# Mutating a minibinder against a Eubacteriales tail protein

Target, a tail protein from Eubacteriales: MDTNYRGYLMKVSDYVVSGKFFQEYKSTPNRQSDLNPWTDSTGLTHRNVLPHTRSTITFTTPPLYLEDKIELQRHFPKRTLVVIEYWNDETNDYASGNFYIPDVEFSVLMSYENTVLYRPITFELIEY

Starting binder: MSLEETIKILEEILEAVRRAKMALMISKHSKEEESKKAREELWNLEEMIMIAIFRLRIEEEKQS

All structures and outcomes here are computed predictions, untested by experiment.

## Round 1: arginine 55 to glutamate

According to the prediction, arginine 55 to glutamate made the binder no better or worse at holding the target. On the binder's second helix, Arg55 had grazed the target's Met110, and glutamate packed against it. Methionine is uncharged, which may explain why reversing the charge mattered little. Arg55 stayed.

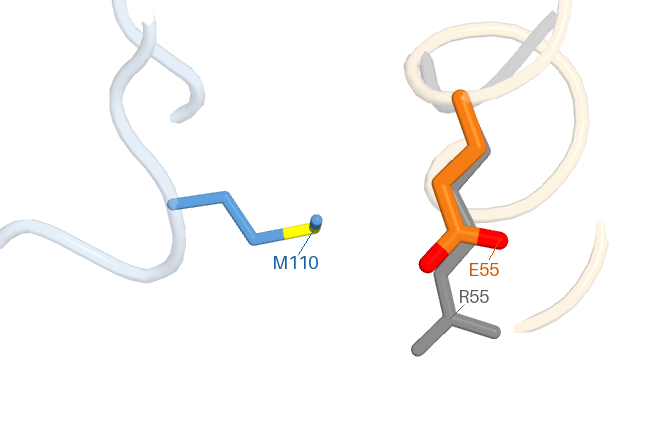
Arginine 55 to glutamate beside the target's Met110, with the old side chain gray, the new one orange and target residues blue. In every panel, a dashed line is a polar contact in that particular model; the text goes by what most predictions agree on, which may be fewer bonds.

## Round 2: methionine 25 to leucine

Following methionine 25 to leucine, the complex showed essentially unchanged predicted binding. Met25, on the first helix, had rested against the target's Phe22 and Glu24. Leucine kept only Glu24, which also gained a salt bridge to the binder's Arg39. Loss and gain may have cancelled, and the mutation was set aside.

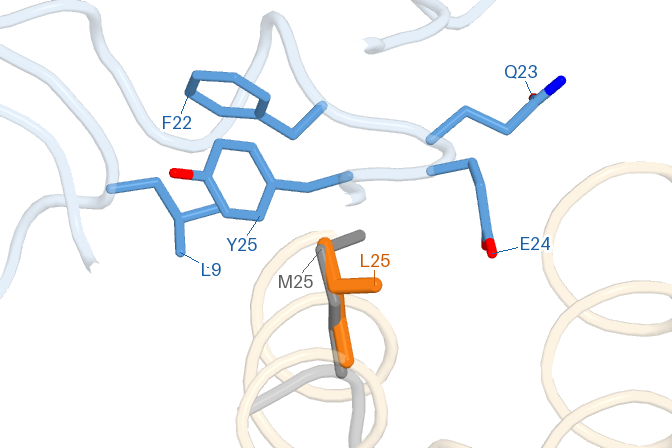
Methionine 25 to leucine near the target's Phe22 and Glu24.

## Round 3: lysine 21 to arginine, methionine 22 to phenylalanine, isoleucine 49 to valine

Together, these mutations appeared beneficial to predicted binding. On the first helix, Arg21 preserved lysine's hydrogen bond to the backbone of the target's Phe22 and added packing against Gln23. The binder's Met22 had packed only on the target's Gly19, whereas the aromatic ring also reached its Leu9 and Phe22. Position 49 made no lasting contact either way.

Broader packing plausibly helped, although no mutation was tested alone. All three entered the working design.

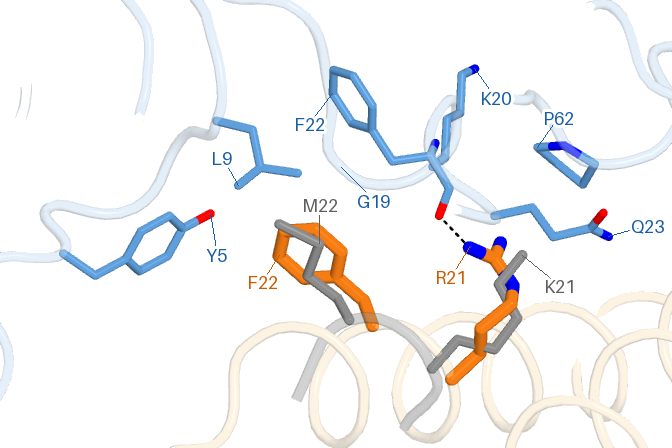
Lysine 21 to arginine and methionine 22 to phenylalanine among the target's Leu9, Gly19, Phe22 and Gln23.

## Round 4: arginine 21 to leucine, glutamate 46 to lysine, glutamate 47 to serine

This variant showed far poorer predicted binding and could not be placed reliably on the target. Leucine lacked the side-chain donors with which Arg21 had bonded to the target's backbone. On the second helix, Glu46 had lain against the target's Pro62, and Glu47 against its Pro63 and Leu109. Any of the changes could have been responsible, and none was kept.

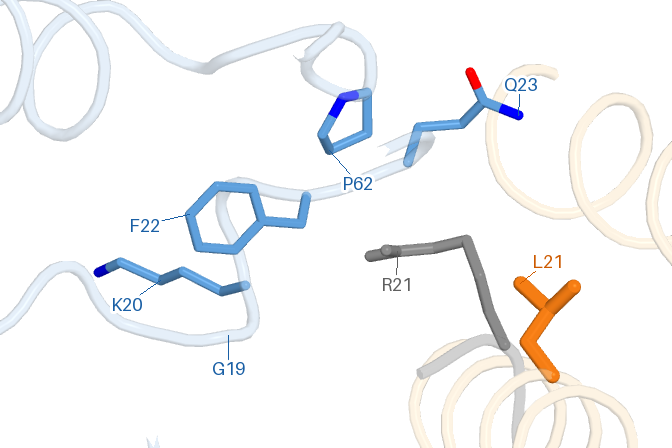
Arginine 21 to leucine near the target's Phe22 and Gln23.

## Round 5: methionine 50 to phenylalanine

With methionine 50 to phenylalanine, predicted affinity fell far below that of the working design. Met50, on the second helix, had nestled against the target's Pro63, Leu64 and Tyr65, with a backbone hydrogen bond to Tyr65. The variant had no dependable bound arrangement. A rigid ring may fit this loop less well than a flexible chain, and methionine stayed.

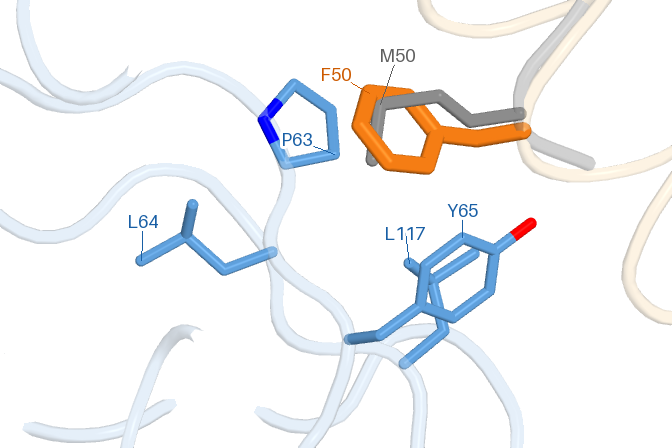
Methionine 50 to phenylalanine beside the target's Pro63, Leu64 and Tyr65.

## Round 6: phenylalanine 54 to histidine

Predicted affinity for the phenylalanine 54 to histidine variant went down sharply. From the second helix, Phe54 had contacted the target's Tyr65, Met110 to Tyr112, and Thr115 to Leu117. With histidine, the binder's position became uncertain. The smaller, more polar ring probably suited this largely hydrophobic patch poorly, and the mutation was dropped.

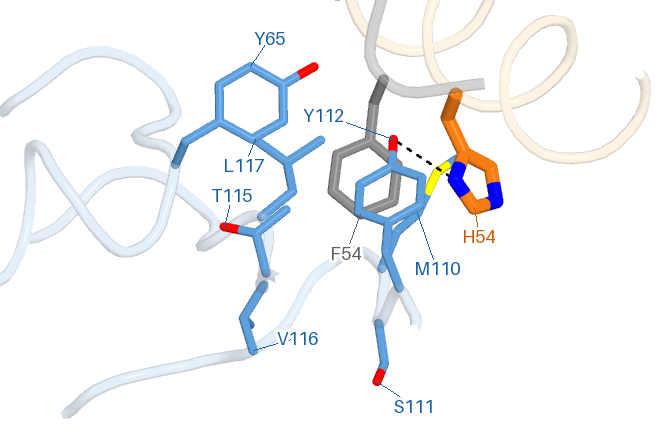
Phenylalanine 54 to histidine among the target's Tyr65, Met110, Tyr112 and Leu117.

## Round 7: glutamate 47 to arginine

The prediction was that glutamate 47 to arginine made the binder much worse at holding the target, with no convincing placement. Glu47 had packed against the target's Pro63 and Leu109. Neither is charged, so arginine's extra bulk was a possible cause, though the contacts did not settle it. Glu47 remained.

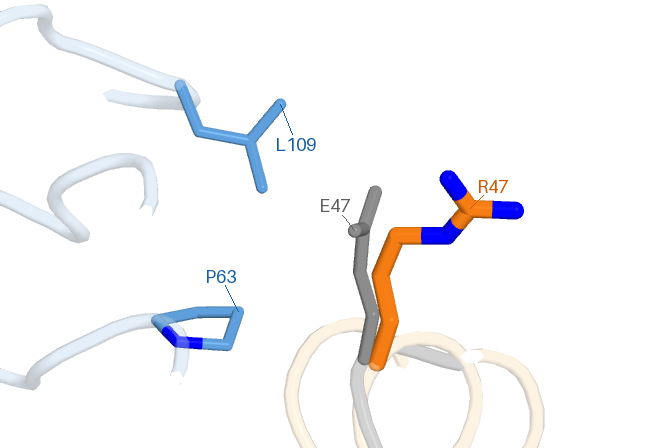
Glutamate 47 to arginine, overlaid on the working design's pose, near the target's Pro63 and Leu109.

## Round 8: arginine 18 to glutamine

Following arginine 18 to glutamine, the modelled complex showed improved binding. On the first helix, Arg18 had only brushed the target's Pro63, and glutamine similarly skimmed its Lys20. Removing a positive charge near a lysine might have helped, but such faint contacts did not explain the gain. Gln18 joined the working design.

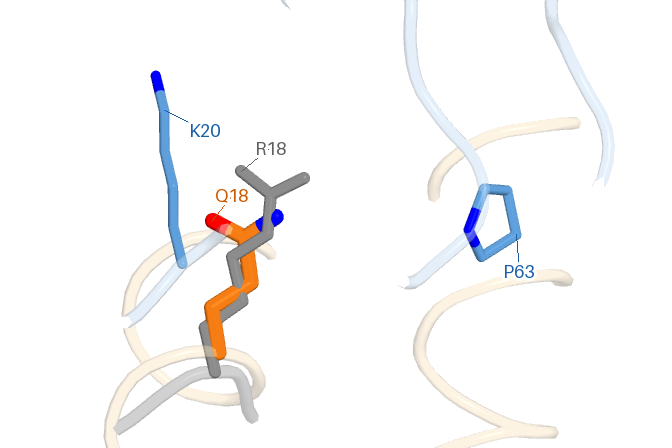
Arginine 18 to glutamine near the target's Lys20 and Pro63.

## Round 9: isoleucine 58 to valine

Isoleucine 58 to valine appeared inconsequential for predicted binding. Both side chains packed against the target's Tyr112 from late in the second helix, and in the variant the binder's Lys62 also leaned on that ring. Either branched hydrophobic residue seemed adequate, and Ile58 was retained.

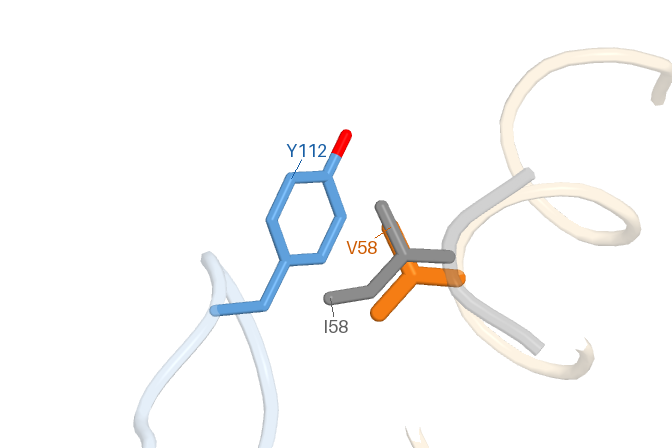
Isoleucine 58 to valine against the target's Tyr112.

## Round 10: methionine 50 to phenylalanine

Tried with Gln18 in place, the methionine 50 to phenylalanine variant showed much poorer predicted binding. This time its contacts could be read. The ring kept the target's Pro63 and Tyr65, and the backbone hydrogen bond survived, but it exchanged Leu64 for Leu117. The binder's Arg57 gained packing on the target's Tyr65, while its Arg21 lost the target's Pro62.

These shifts suggested that the ring altered how the binder sat against the loop. Met50 was kept.

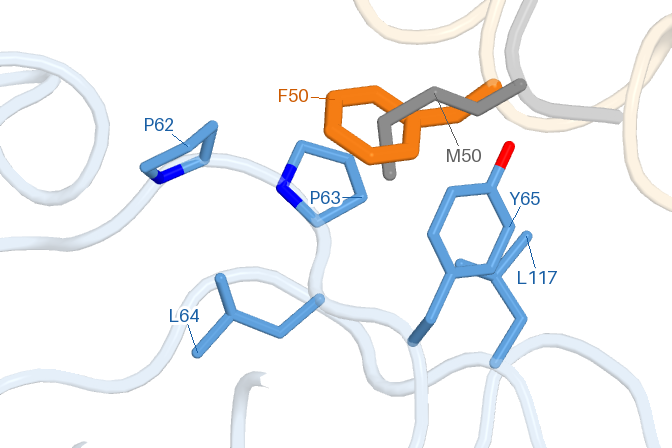
Methionine 50 to phenylalanine among the target's Pro63, Leu64, Tyr65 and Leu117.

## Round 11: serine 27 to glycine, tryptophan 43 to serine, isoleucine 58 to valine

For this variant, predicted affinity fell relative to the working design. Trp43, on the second helix, had covered the target's Gln23 and Glu24, but serine reached only Gln23. Loop position 27 had no persistent contact before or after, and Val58 still met the target's Tyr112. Elsewhere, the binder's Arg21 and Met25 lost the target's Pro62 and Tyr25, while its Ile53 and Lys62 gained the target's Tyr65 and Tyr112, respectively.

Val58 alone had been neutral, so the missing tryptophan ring or a looser glycine loop seemed likelier causes. The set was discarded.

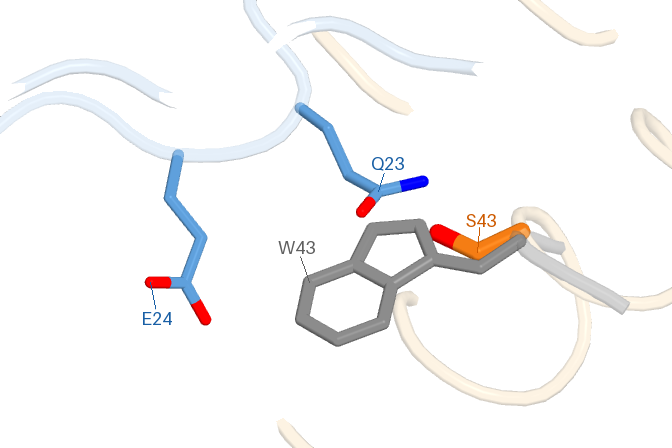
Tryptophan 43 to serine beside the target's Gln23 and Glu24.

## Round 12: glutamate 46 to isoleucine

Predicted affinity for the glutamate 46 to isoleucine variant dropped steeply, and no trustworthy complex emerged. Glu46 had packed on the target's Pro62. A hydrophobic residue might seem a natural partner for proline, but this site may need an unbranched or acidic side chain. Glutamate stayed.

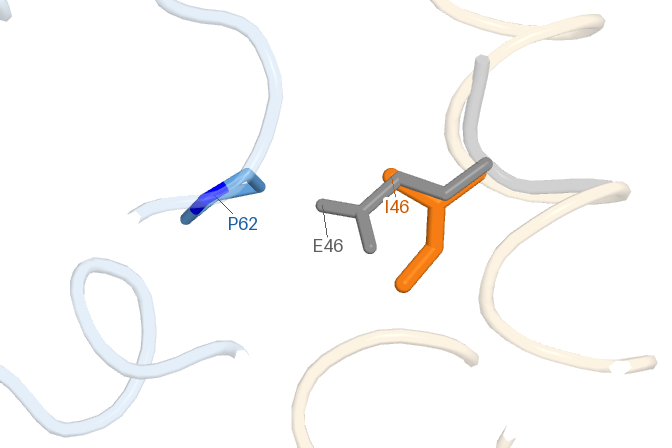
Glutamate 46 to isoleucine beside the target's Pro62.

## Round 13: glutamate 46 to isoleucine, isoleucine 51 to valine, glutamate 61 to asparagine

According to the prediction, these second-helix mutations made the binder far worse at holding the target, leaving its placement unresolved. Valine shortened a side chain that had packed on the target's Leu109 and Met110, and asparagine removed a negative charge near its Glu113. Ile46 alone had already caused a comparable loss, so the other mutations could not be judged. None was adopted.

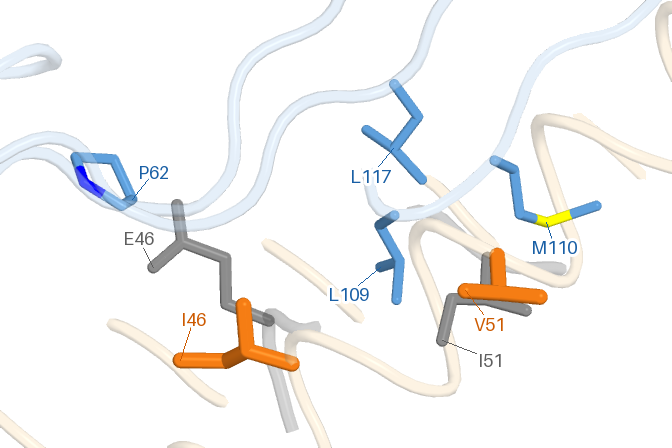
Isoleucine 51 to valine and glutamate 46 to isoleucine near the target's Pro62, Leu109 and Met110.

## Round 14: isoleucine 26 to aspartate, isoleucine 51 to valine, arginine 57 to glutamine

Following these mutations, the complex showed severely impaired predicted binding. On the first helix, Asp26 kept isoleucine's packing against the target's Tyr5 and added a hydrogen bond to it. Val51 held the target's Met110 but lost Leu109, and Gln57 gave up arginine's glancing contact with its Tyr65. The binder's Phe22 also parted from the target's Phe22.

Lost hydrophobic packing, and perhaps the cost of sheltering a charge, may have outweighed the new bond. No single mutation could be blamed, and the working design stood.

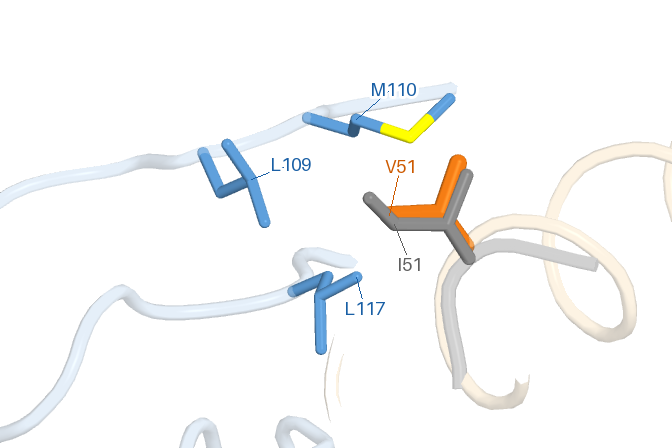
Isoleucine 51 to valine near the target's Leu109 and Met110.

## Round 15: arginine 21 to valine

Arginine 21 to valine appeared detrimental to predicted binding. In the working design, Arg21 hydrogen-bonded to the backbone of the target's Lys20 and Phe22 and packed on its Gln23 and Pro62. Short, nonpolar valine merely grazed the target's Phe22 and Gln23. The binder's Glu46 gained a hydrogen bond to the target's Gln23, and its Ile53 gained packing on the target's Tyr65, but these apparently could not replace arginine's reach and bonding. Arg21 stayed.

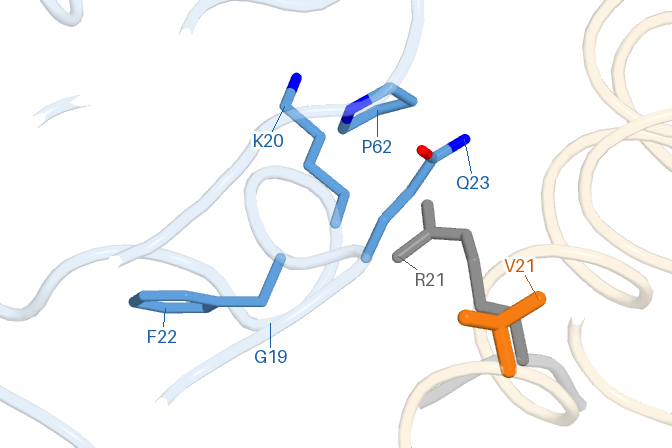
Arginine 21 to valine near the target's Lys20, Phe22, Gln23 and Pro62.

## Round 16: glutamate 47 to aspartate

The glutamate 47 to aspartate variant showed far poorer predicted binding, with no reliable fit to the target. Aspartate preserved the charge but was a methylene shorter, which may have cost the packing against the target's Pro63 and Leu109. Since the longer arginine had also fared badly, the site seemed sensitive to side-chain size. Glu47 was retained.

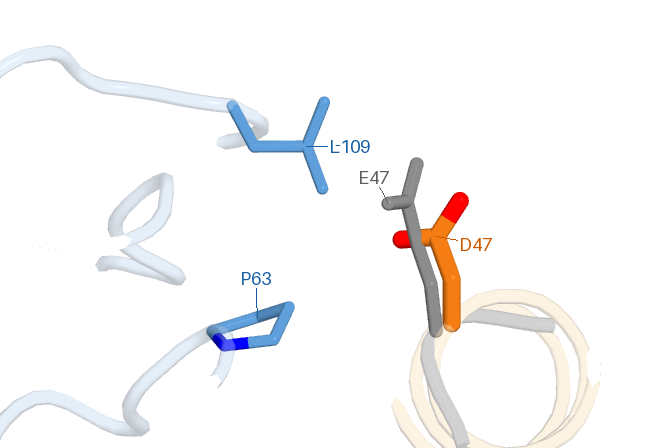
Glutamate 47 to aspartate, overlaid on the working design's pose, near the target's Pro63 and Leu109.

## Round 17: methionine 25 to leucine

With methionine 25 to leucine, predicted affinity rose above that of the working design. Met25 had by then been packing on the target's Phe22, Glu24 and Tyr25. Leucine gave up Tyr25 but kept the others, and the binder's Arg39 again formed a salt bridge with the target's Glu24.

In round 2, leucine had lost the target's Phe22. The mutations adopted since may have let it keep that contact alongside the salt bridge. Leu25 was carried forward.

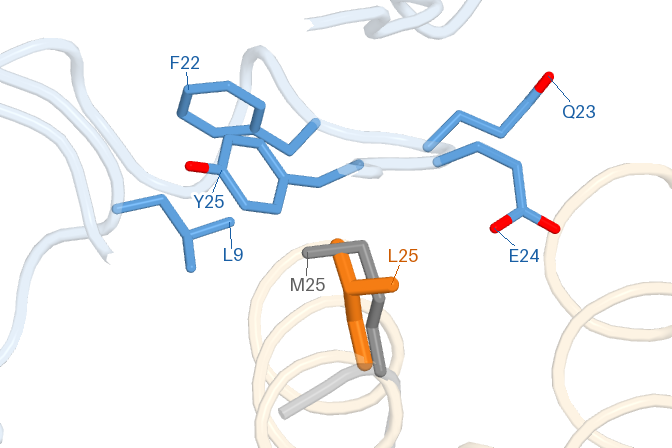
Methionine 25 to leucine beside the target's Phe22, Glu24 and Tyr25.

## The resulting design

The best design carried Gln18, Arg21, Phe22, Leu25 and Val49. Its interface was modelled with confidence, and its predicted binding was far better than that of the starting binder.

Final binder: MSLEETIKILEEILEAVQRARFALLISKHSKEEESKKAREELWNLEEMVMIAIFRLRIEEEKQS

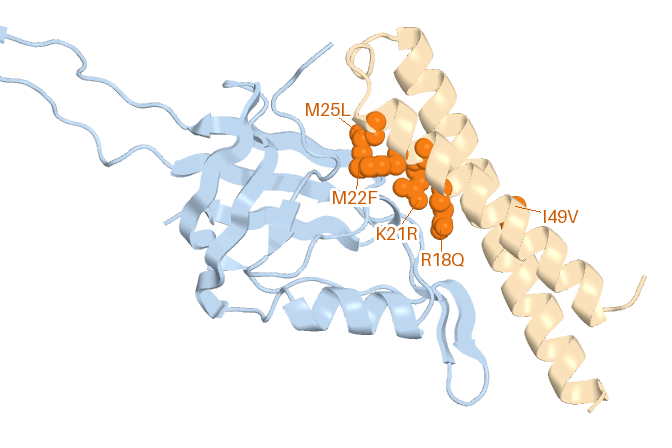
The whole final complex, with the target pale blue, the binder pale orange and the side chains that differ from the start as orange spheres.

## What this target wants from a binder

On the binder's first helix, the predictions favored a long hydrogen-bond donor, Arg21, reaching the backbone of the target's Lys20 and Phe22. Beside it, the binder's hydrophobic Phe22, Leu25 and Ile26 covered the surface around the target's Tyr5, Leu9 and Phe22. Neutral glutamine was preferred to arginine at binder position 18.

On the second helix, they favored flexible Met50 against the target's Pro63 to Tyr65, aromatic Phe54 on the patch between its Tyr65 and Leu117, and glutamates at 46 and 47 against its prolines. The binder's Trp43, Ile51 and Arg39 added packing and a salt bridge, although their individual worth was not isolated. Binder position 55 accepted either charge, and 58 accepted isoleucine or valine.

The predictions argued against valine at binder position 21, isoleucine at 46, arginine or aspartate at 47, phenylalanine at 50 and histidine at 54. At these positions, they suggested that matching charge or hydrophobicity was not enough without the right length and shape.